Interviewer: The starting design is an antibody Fv against the flagella synthesis protein FlgN.

Target: MQETEFQVQLKKFSRILKREKQFLIKDQAEELLALVAQKEQFVPLLQNYEGEISADTRQLLRQIKVQQVENTLLTQQAIGYQKMLMAAVKANLKNPAGTYSKNAEVFDTQRTAMIDREV

Starting design: VH: EVQLVESGGGLVQPGRSLRLSCTASGFSVSKYFMSWVRQAPGKGLEWVAEIVSIGPIVHTEYAESVKGRFTISRDDSKSIVYLQMNSLRTEDTALYYCTRIGFGSDDEPSESSPGMDVWGKGTTVTVSS VL: DIQMTQSPSSVSASVGDRVTITCRASQSVIVLLNWYQQKPGKAPKLLIYAADYLQSGVPSRFSGSGSGTDFTLTISSLQPEDFASYFCQQYQSYPRTFGGGTKVEME

The two are predicted to dock like this:
Amino acid sequence: MQETEFQVQLKKFSRILKREKQFLIKDQAEELLALVAQKEQFVPLLQNYEGEISADTRQLLRQIKVQQVENTLLTQQAIGYQKMLMAAVKANLKNPAGTYSKNAEVFDTQRTAMIDREV
Amino acid sequence: EVQLVESGGGLVQPGRSLRLSCTASGFSVSKYFMSWVRQAPGKGLEWVAEIVSIGPIVHTEYAESVKGRFTISRDDSKSIVYLQMNSLRTEDTALYYCTRIGFGSDDEPSESSPGMDVWGKGTTVTVSS
Amino acid sequence: DIQMTQSPSSVSASVGDRVTITCRASQSVIVLLNWYQQKPGKAPKLLIYAADYLQSGVPSRFSGSGSGTDFTLTISSLQPEDFASYFCQQYQSYPRTFGGGTKVEME
């Protein structure tokens, strides 16, 4: 894969991460799950690229890593909120609901797709 | 200029209460994670509490050593983060820092660093009989 | 809770020396690890975020490396202003935890 093609893929991944941030801020767990498959498609690409890393590519990778870390922190917020809601519901219920697991599934996917390459 | 200024520290007896204030300028506290970190004399850093409030969701987290006794809160209109400290103990004696955890703003190209990128000078709490 | 074990607790070094500080997490923190510098009587200052990215204004003699559980802060050529205490901090999970610190002192 040529570096310019890699940069196009990095820009696509960055747009997905920005959408993820907006869904996390708005607490849209269903929309977050829809992003899982899209994010997973980039994992092999990001892990297996062995070409040149120019200054522009390094900047894209830095922006992606920072956005991934930010989205992880926002996911921690969403999980904590869902746990609090679930505890309140269980205190008054026969039939507990289990919506908090969607955010935990998103969190695990973020960790799988997180870039940890040295650049 | 981005700045954090702590106040409200002092000398108090065990079992009493204090409220610390952290006044923020140059940014909106509602767009960042905000934390309190303390340092006992001659000791390392200990994370105390964090308020997370990006978007409509507000969440708080506490170190186990202060859970149930301390409450972090904020007043967005005044740009102030509070730490209410109840049932104070001698082991709560420390310099208390207010910190901001950096995030990129939607309004600007990101210069953010996901770490405690702004610290105040701290306010001293001494709990002594 | 994720415990952070930092070593050494102190190091005596001369200007120009290469100084290496290690930080080990009790569980994986992936790359969610920061390094801070604290000079006597001053507030801590962020040096490195996301394991290996330098904060703006930090000299290039500082570098970070590692992922998972083992992390390293390196000062390639110690300068007089680098005599300070250094702390790692994980933010993978709550509670956030700091390492015990490493004091870098003049030999």

How does it sit?

Designer: The structures and binding outcomes here are all computed, not measured. HC and LC mark the antibody's heavy and light chains, each numbered sequentially; residues without a chain label are the target's.

The Fv lies against a helical surface. HC Phe33, HC Ile54, HC Phe103, LC Leu32 and LC Tyr91 cover a nonpolar patch of Ile25, Val69, Leu73 and Leu74. Around it, Lys21, Gln76 and Gln77 form hydrogen bonds with the antibody, and Lys65 makes a salt bridge with LC Asp52.

Interviewer: LC Ile30 rests against Arg111. Gain, loss or no change from LC I30S?

Designer: A large predicted gain, so this becomes the parent sequence. The serine gives up Arg111 and hydrogen-bonds to Asp116. A small polar side chain probably suits these charged surroundings better than a branched hydrocarbon.

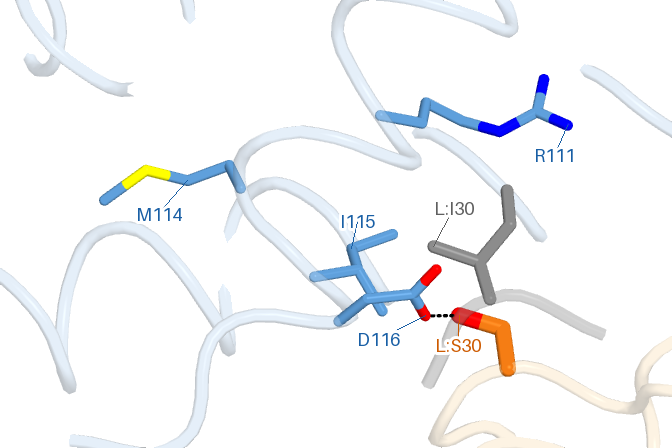
LC I30S near Arg111, Met114, Ile115 and Asp116, with the old side chain gray, the new one orange and target residues blue. The close-ups each come from a single predicted structure, whose polar contacts are dashed; the text follows the consensus of the predictions, so the two can differ.

Interviewer: LC Tyr91 touches Val69 and Leu73, and both its backbone and LC Arg96 hydrogen-bond to Gln76. Is LC Y91K with LC R96S affinity-enhancing, affinity-reducing or neutral?

Designer: Neutral in the prediction, so neither is kept. The lysine retains Leu73 and the backbone bond, the serine has no lasting contact, and HC His59 loses a bond to Gln77. New packing of LC Leu32 against Thr72 and Leu73 may compensate.

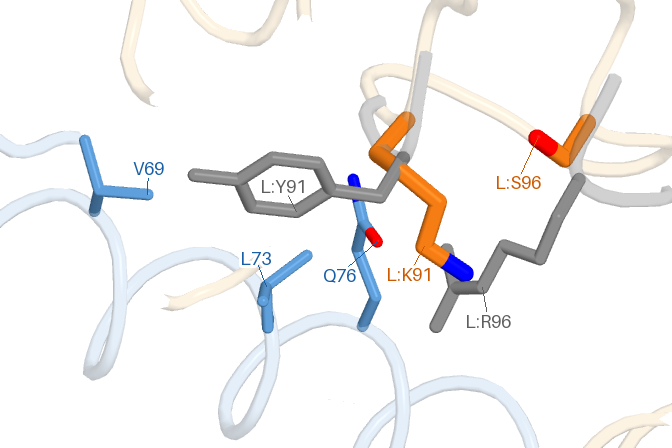
LC Y91K and LC R96S with Val69, Leu73 and Gln76.

Interviewer: The HC Gly104 backbone bonds to Lys21, and LC Arg96 to Gln76. Is binding up, down or flat after HC G104L with LC R96N?

Designer: Predicted to be far down, and the parent sequence stays. The variant cannot be placed reliably on the target, so contacts offer no explanation, and neither edit can be blamed alone.

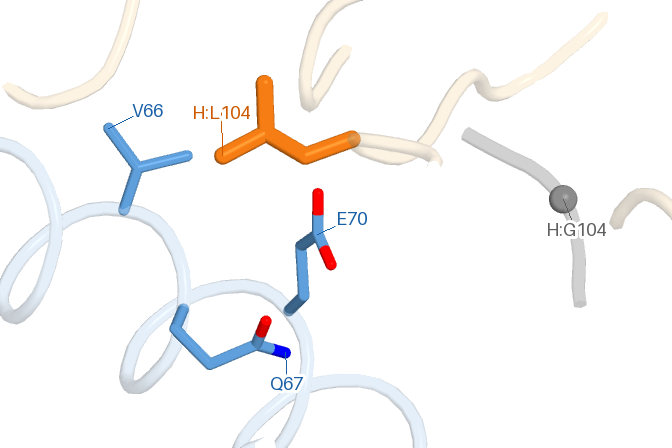
HC G104L laid onto the parent's pose, near Val66, Gln67 and Glu70.

Interviewer: HC Ser105 touches Ile25, while LC Tyr91 still meets Val69, Leu73 and Gln76. How does HC S105I with LC Y91L fare against the parent sequence?

Designer: It is predicted to fare better, and both edits carry forward. The isoleucine lies against Ile25 and adds a backbone bond to Lys21; the leucine keeps Leu73 and the Gln76 bond. LC Val31 also reaches Asp116, and LC Leu32 reaches Thr72. Aliphatic side chains plausibly fit the nonpolar patch well, though each edit's share is unknown.

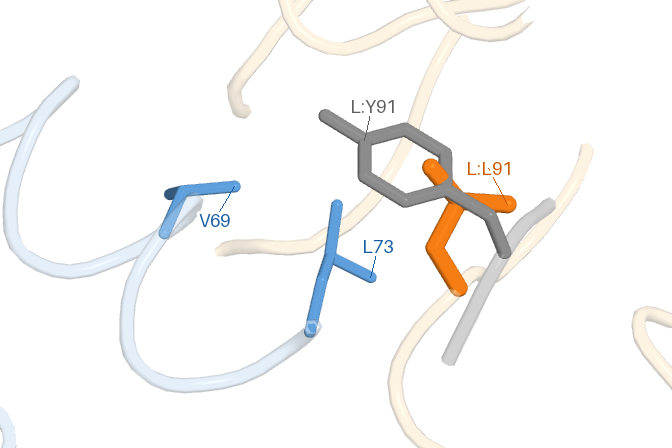
LC Y91L beside Val69 and Leu73.

Interviewer: HC Asp107 bonds to Lys21 through its backbone. Is binding diminished by HC D107Q?

Designer: No, predicted binding is about the same, and the edit is set aside. Glutamine makes the same backbone bond, which suggests the charge matters little.

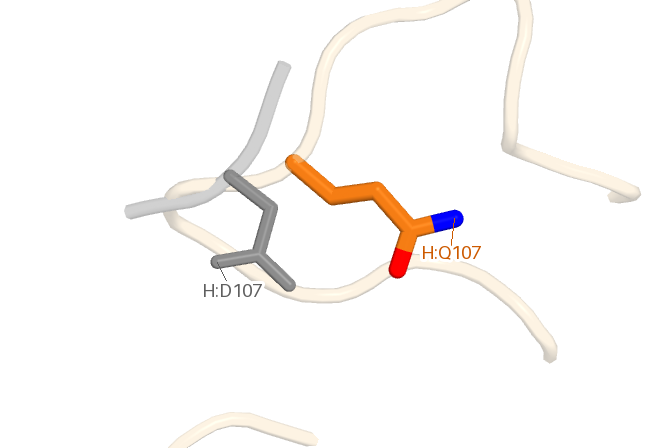
HC D107Q, with no target residue close enough to draw.

Interviewer: HC Gly104 now only grazes Lys21, and LC Tyr53 lies against Arg62 and Lys65. Tell me whether HC G104P with LC Y53I gains or loses affinity.

Designer: It gains predicted affinity and becomes the parent sequence. The proline's backbone bonds to Lys21, while the isoleucine keeps only Arg62. HC Ile105 and HC Asp107 lose their Lys21 bonds, the latter now touching Gln22, and HC Ile57 leaves Tyr81. Proline may steady the loop by restricting its backbone, but the edits arrive together.

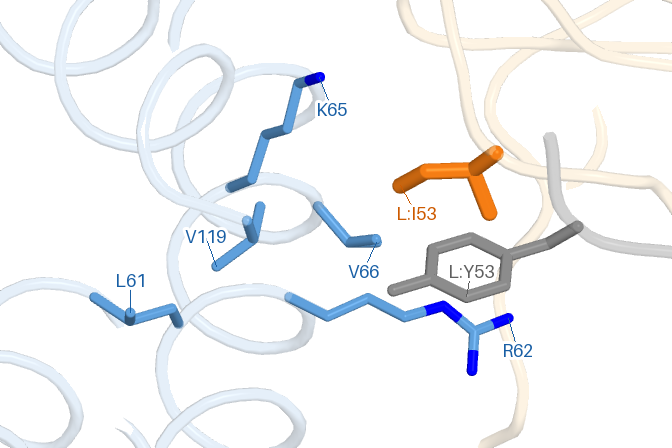
LC Y53I among Leu61, Arg62, Lys65, Val66 and Val119.

Interviewer: HC Phe33 covers Leu73 and Leu74. Gain, loss or no change from HC F33L?

Designer: Essentially no predicted change; phenylalanine stays. Leucine makes no persistent contact, and HC Ile54 leaves Leu74, so that packing seems dispensable.

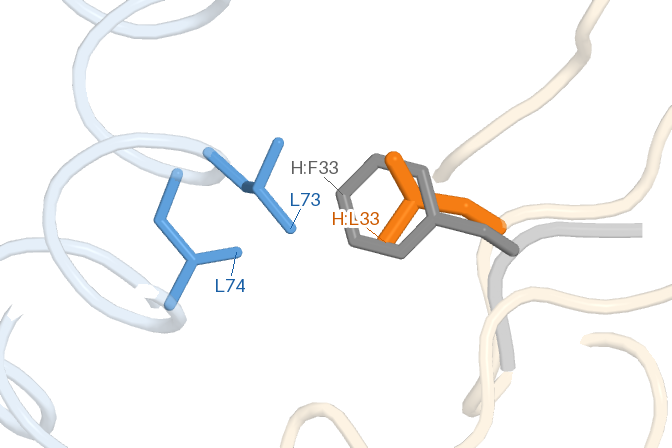
HC F33L with Leu73 and Leu74.

Interviewer: HC Phe103 contacts Glu70, Leu73 and Leu74, and LC Ile53 contacts Arg62. How would you classify HC F103L with LC I53Y?

Designer: As neutral for computed affinity, so neither is adopted. Leucine keeps the phenylalanine's partners. The restored tyrosine bonds to the Arg62 backbone and touches Arg62, Lys65 and Val66, while other contacts shift, including loss of the bond from LC Ala50 to Lys65. Both edits may be harmless, or their effects may cancel.

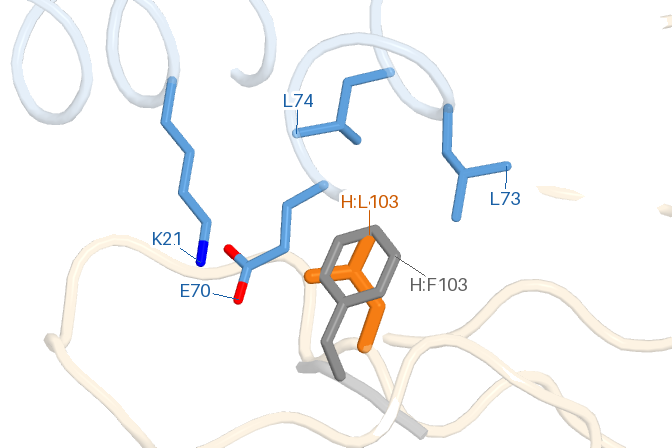
HC F103L with Lys21, Glu70, Leu73 and Leu74.

Interviewer: LC Leu54 has no regular partner on the target. Up, down or flat after LC L54V?

Designer: Flat, as modelled, and leucine stays. Valine also makes no lasting contact, which probably explains it.

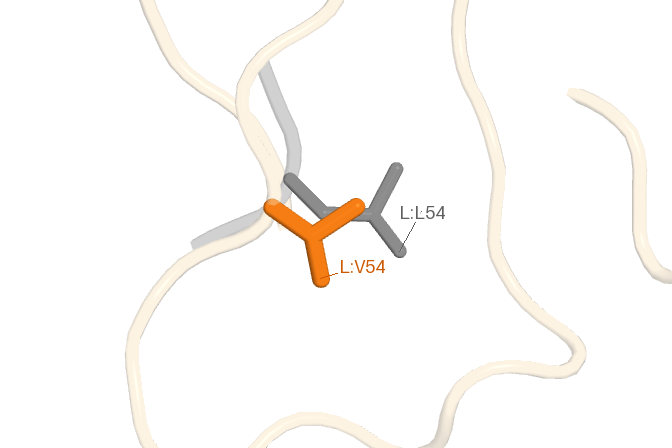
LC L54V, with no target residue near enough to show.

Interviewer: HC Asp107 touches Gln22, and LC Asp52 pairs with Lys65. How does HC D107L with LC D52W fare?

Designer: Worse in the prediction, so both are dropped. Leucine touches Gln22 and Ile25, and tryptophan rests against Lys65 without a salt bridge. Despite some new contacts elsewhere, the backbone bonds from HC Gly55 to Ile25 and HC Pro104 to Lys21 disappear. Losing the charge pair is a plausible cause, but either edit could contribute.

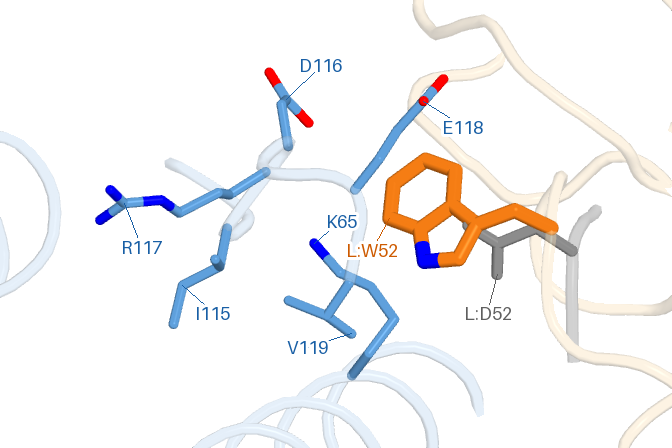
LC D52W with Lys65 and the stretch from Ile115 to Val119.

Interviewer: HC Ile105 sits against Ile25 and Leu74. Does HC I105L diminish binding?

Designer: No, modelled binding holds level, and isoleucine stays. Leucine covers the same residues, suggesting that nonpolar bulk matters more than branching here.

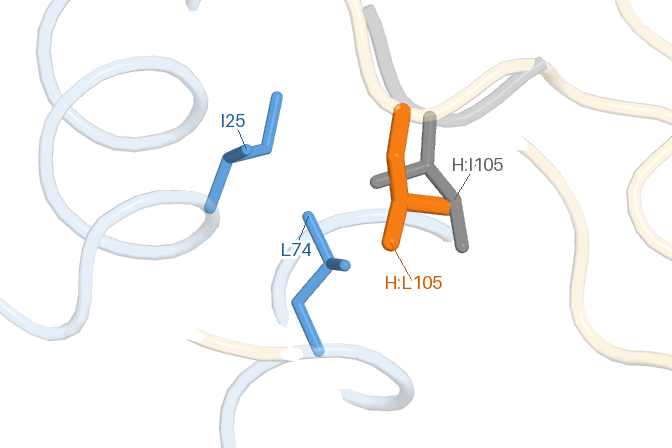
HC I105L beside Ile25 and Leu74.

Interviewer: In the current parent sequence, LC Ser30 has no stable contact. Does LC S30D gain or lose affinity?

Designer: Neither; predicted affinity is about unchanged, and serine remains. Aspartate finds no steady partner either. The earlier gain may therefore owe more to removing isoleucine than to the Asp116 bond.

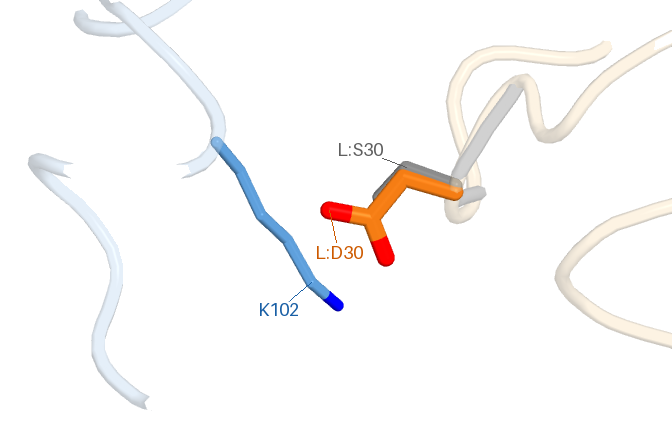
LC S30D near Lys102, with the parent laid onto the variant's pose.

Interviewer: HC Ser112 hydrogen-bonds to Glu70. Gain, loss or no change from HC S112N?

Designer: No appreciable change is predicted, so it is not kept. Asparagine preserves the bond and adds packing against Glu70; either small donor apparently serves.

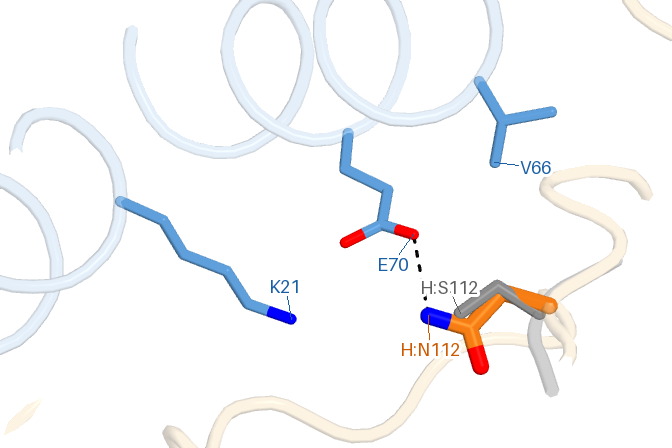
HC S112N with Lys21, Val66 and Glu70.

Interviewer: The LC Gln92 backbone bonds to Gln76. Is LC Q92F enhancing, reducing or neutral?

Designer: Neutral for predicted affinity, and glutamine stays. The backbone bond survives and the ring reaches Arg111. LC Tyr94 gains packing against Gln76 while HC His59 loses its Gln77 bond, perhaps an even trade.

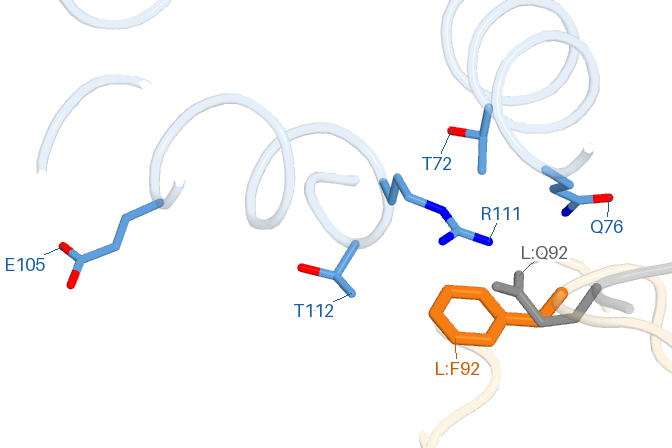
LC Q92F with Thr72, Gln76, Glu105, Arg111 and Thr112.

Interviewer: HC Phe33 covers Leu73 and Leu74, and HC Ile101 just brushes Leu73. Up, down or flat after HC F33W with HC I101P?

Designer: Down, by prediction, so the parent sequence stands. Tryptophan keeps both leucines, while proline has no lasting contact. LC Ser30 regains Asp116 and LC Ile53 reaches Lys65, but LC Leu32 loses Thr72 and Leu73. The larger ring or the constrained backbone may disturb neighbouring packing.

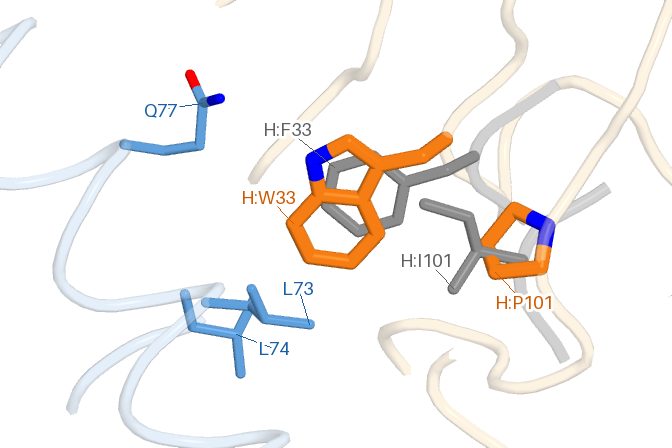
HC F33W and HC I101P with Leu73, Leu74 and Gln77.

Interviewer: Which variant ranks best overall?

Designer: The one carrying HC G104P, HC S105I, LC I30S, LC Y53I and LC Y91L. It is predicted to bind far better than the start, with a confidently modelled interface.

Its sequence: VH: EVQLVESGGGLVQPGRSLRLSCTASGFSVSKYFMSWVRQAPGKGLEWVAEIVSIGPIVHTEYAESVKGRFTISRDDSKSIVYLQMNSLRTEDTALYYCTRIGFPIDDEPSESSPGMDVWGKGTTVTVSS VL: DIQMTQSPSSVSASVGDRVTITCRASQSVSVLLNWYQQKPGKAPKLLIYAADILQSGVPSRFSGSGSGTDFTLTISSLQPEDFASYFCQQLQSYPRTFGGGTKVEME

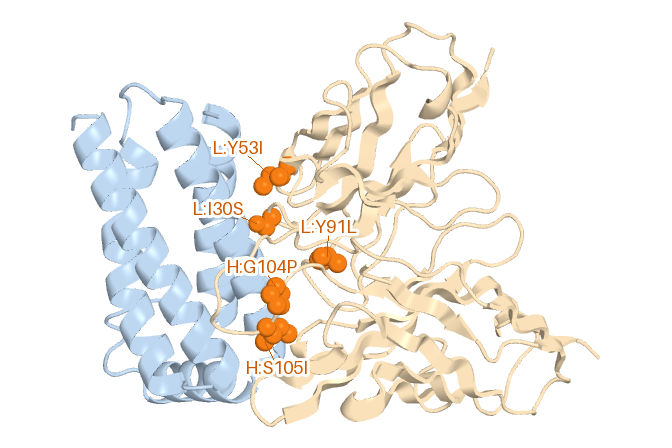
The whole final complex, with the target pale blue, the binder pale orange and side chains that differ from the start as orange spheres.

Interviewer: What does this target want from a binder?

Designer: The predictions favor nonpolar cover over Ile25, Val69, Leu73 and Leu74, supplied by HC positions 33, 54, 103, 105 and 114 and LC positions 32 and 91. Aromatic rings do not appear essential there. Around that patch, they favor backbone bonds to Lys21 from the loop holding HC Pro104, a small donor at HC 112 for Glu70, an acid at LC 52 for Lys65, and hydrogen-bond partners for Gln76 and Gln77. The clearest single preference is a small polar residue over isoleucine at LC 30.

They disfavor HC G104L with LC R96N most strongly, and also HC D107L with LC D52W and HC F33W with HC I101P. Each warning applies to the pair, since none of those edits appears alone.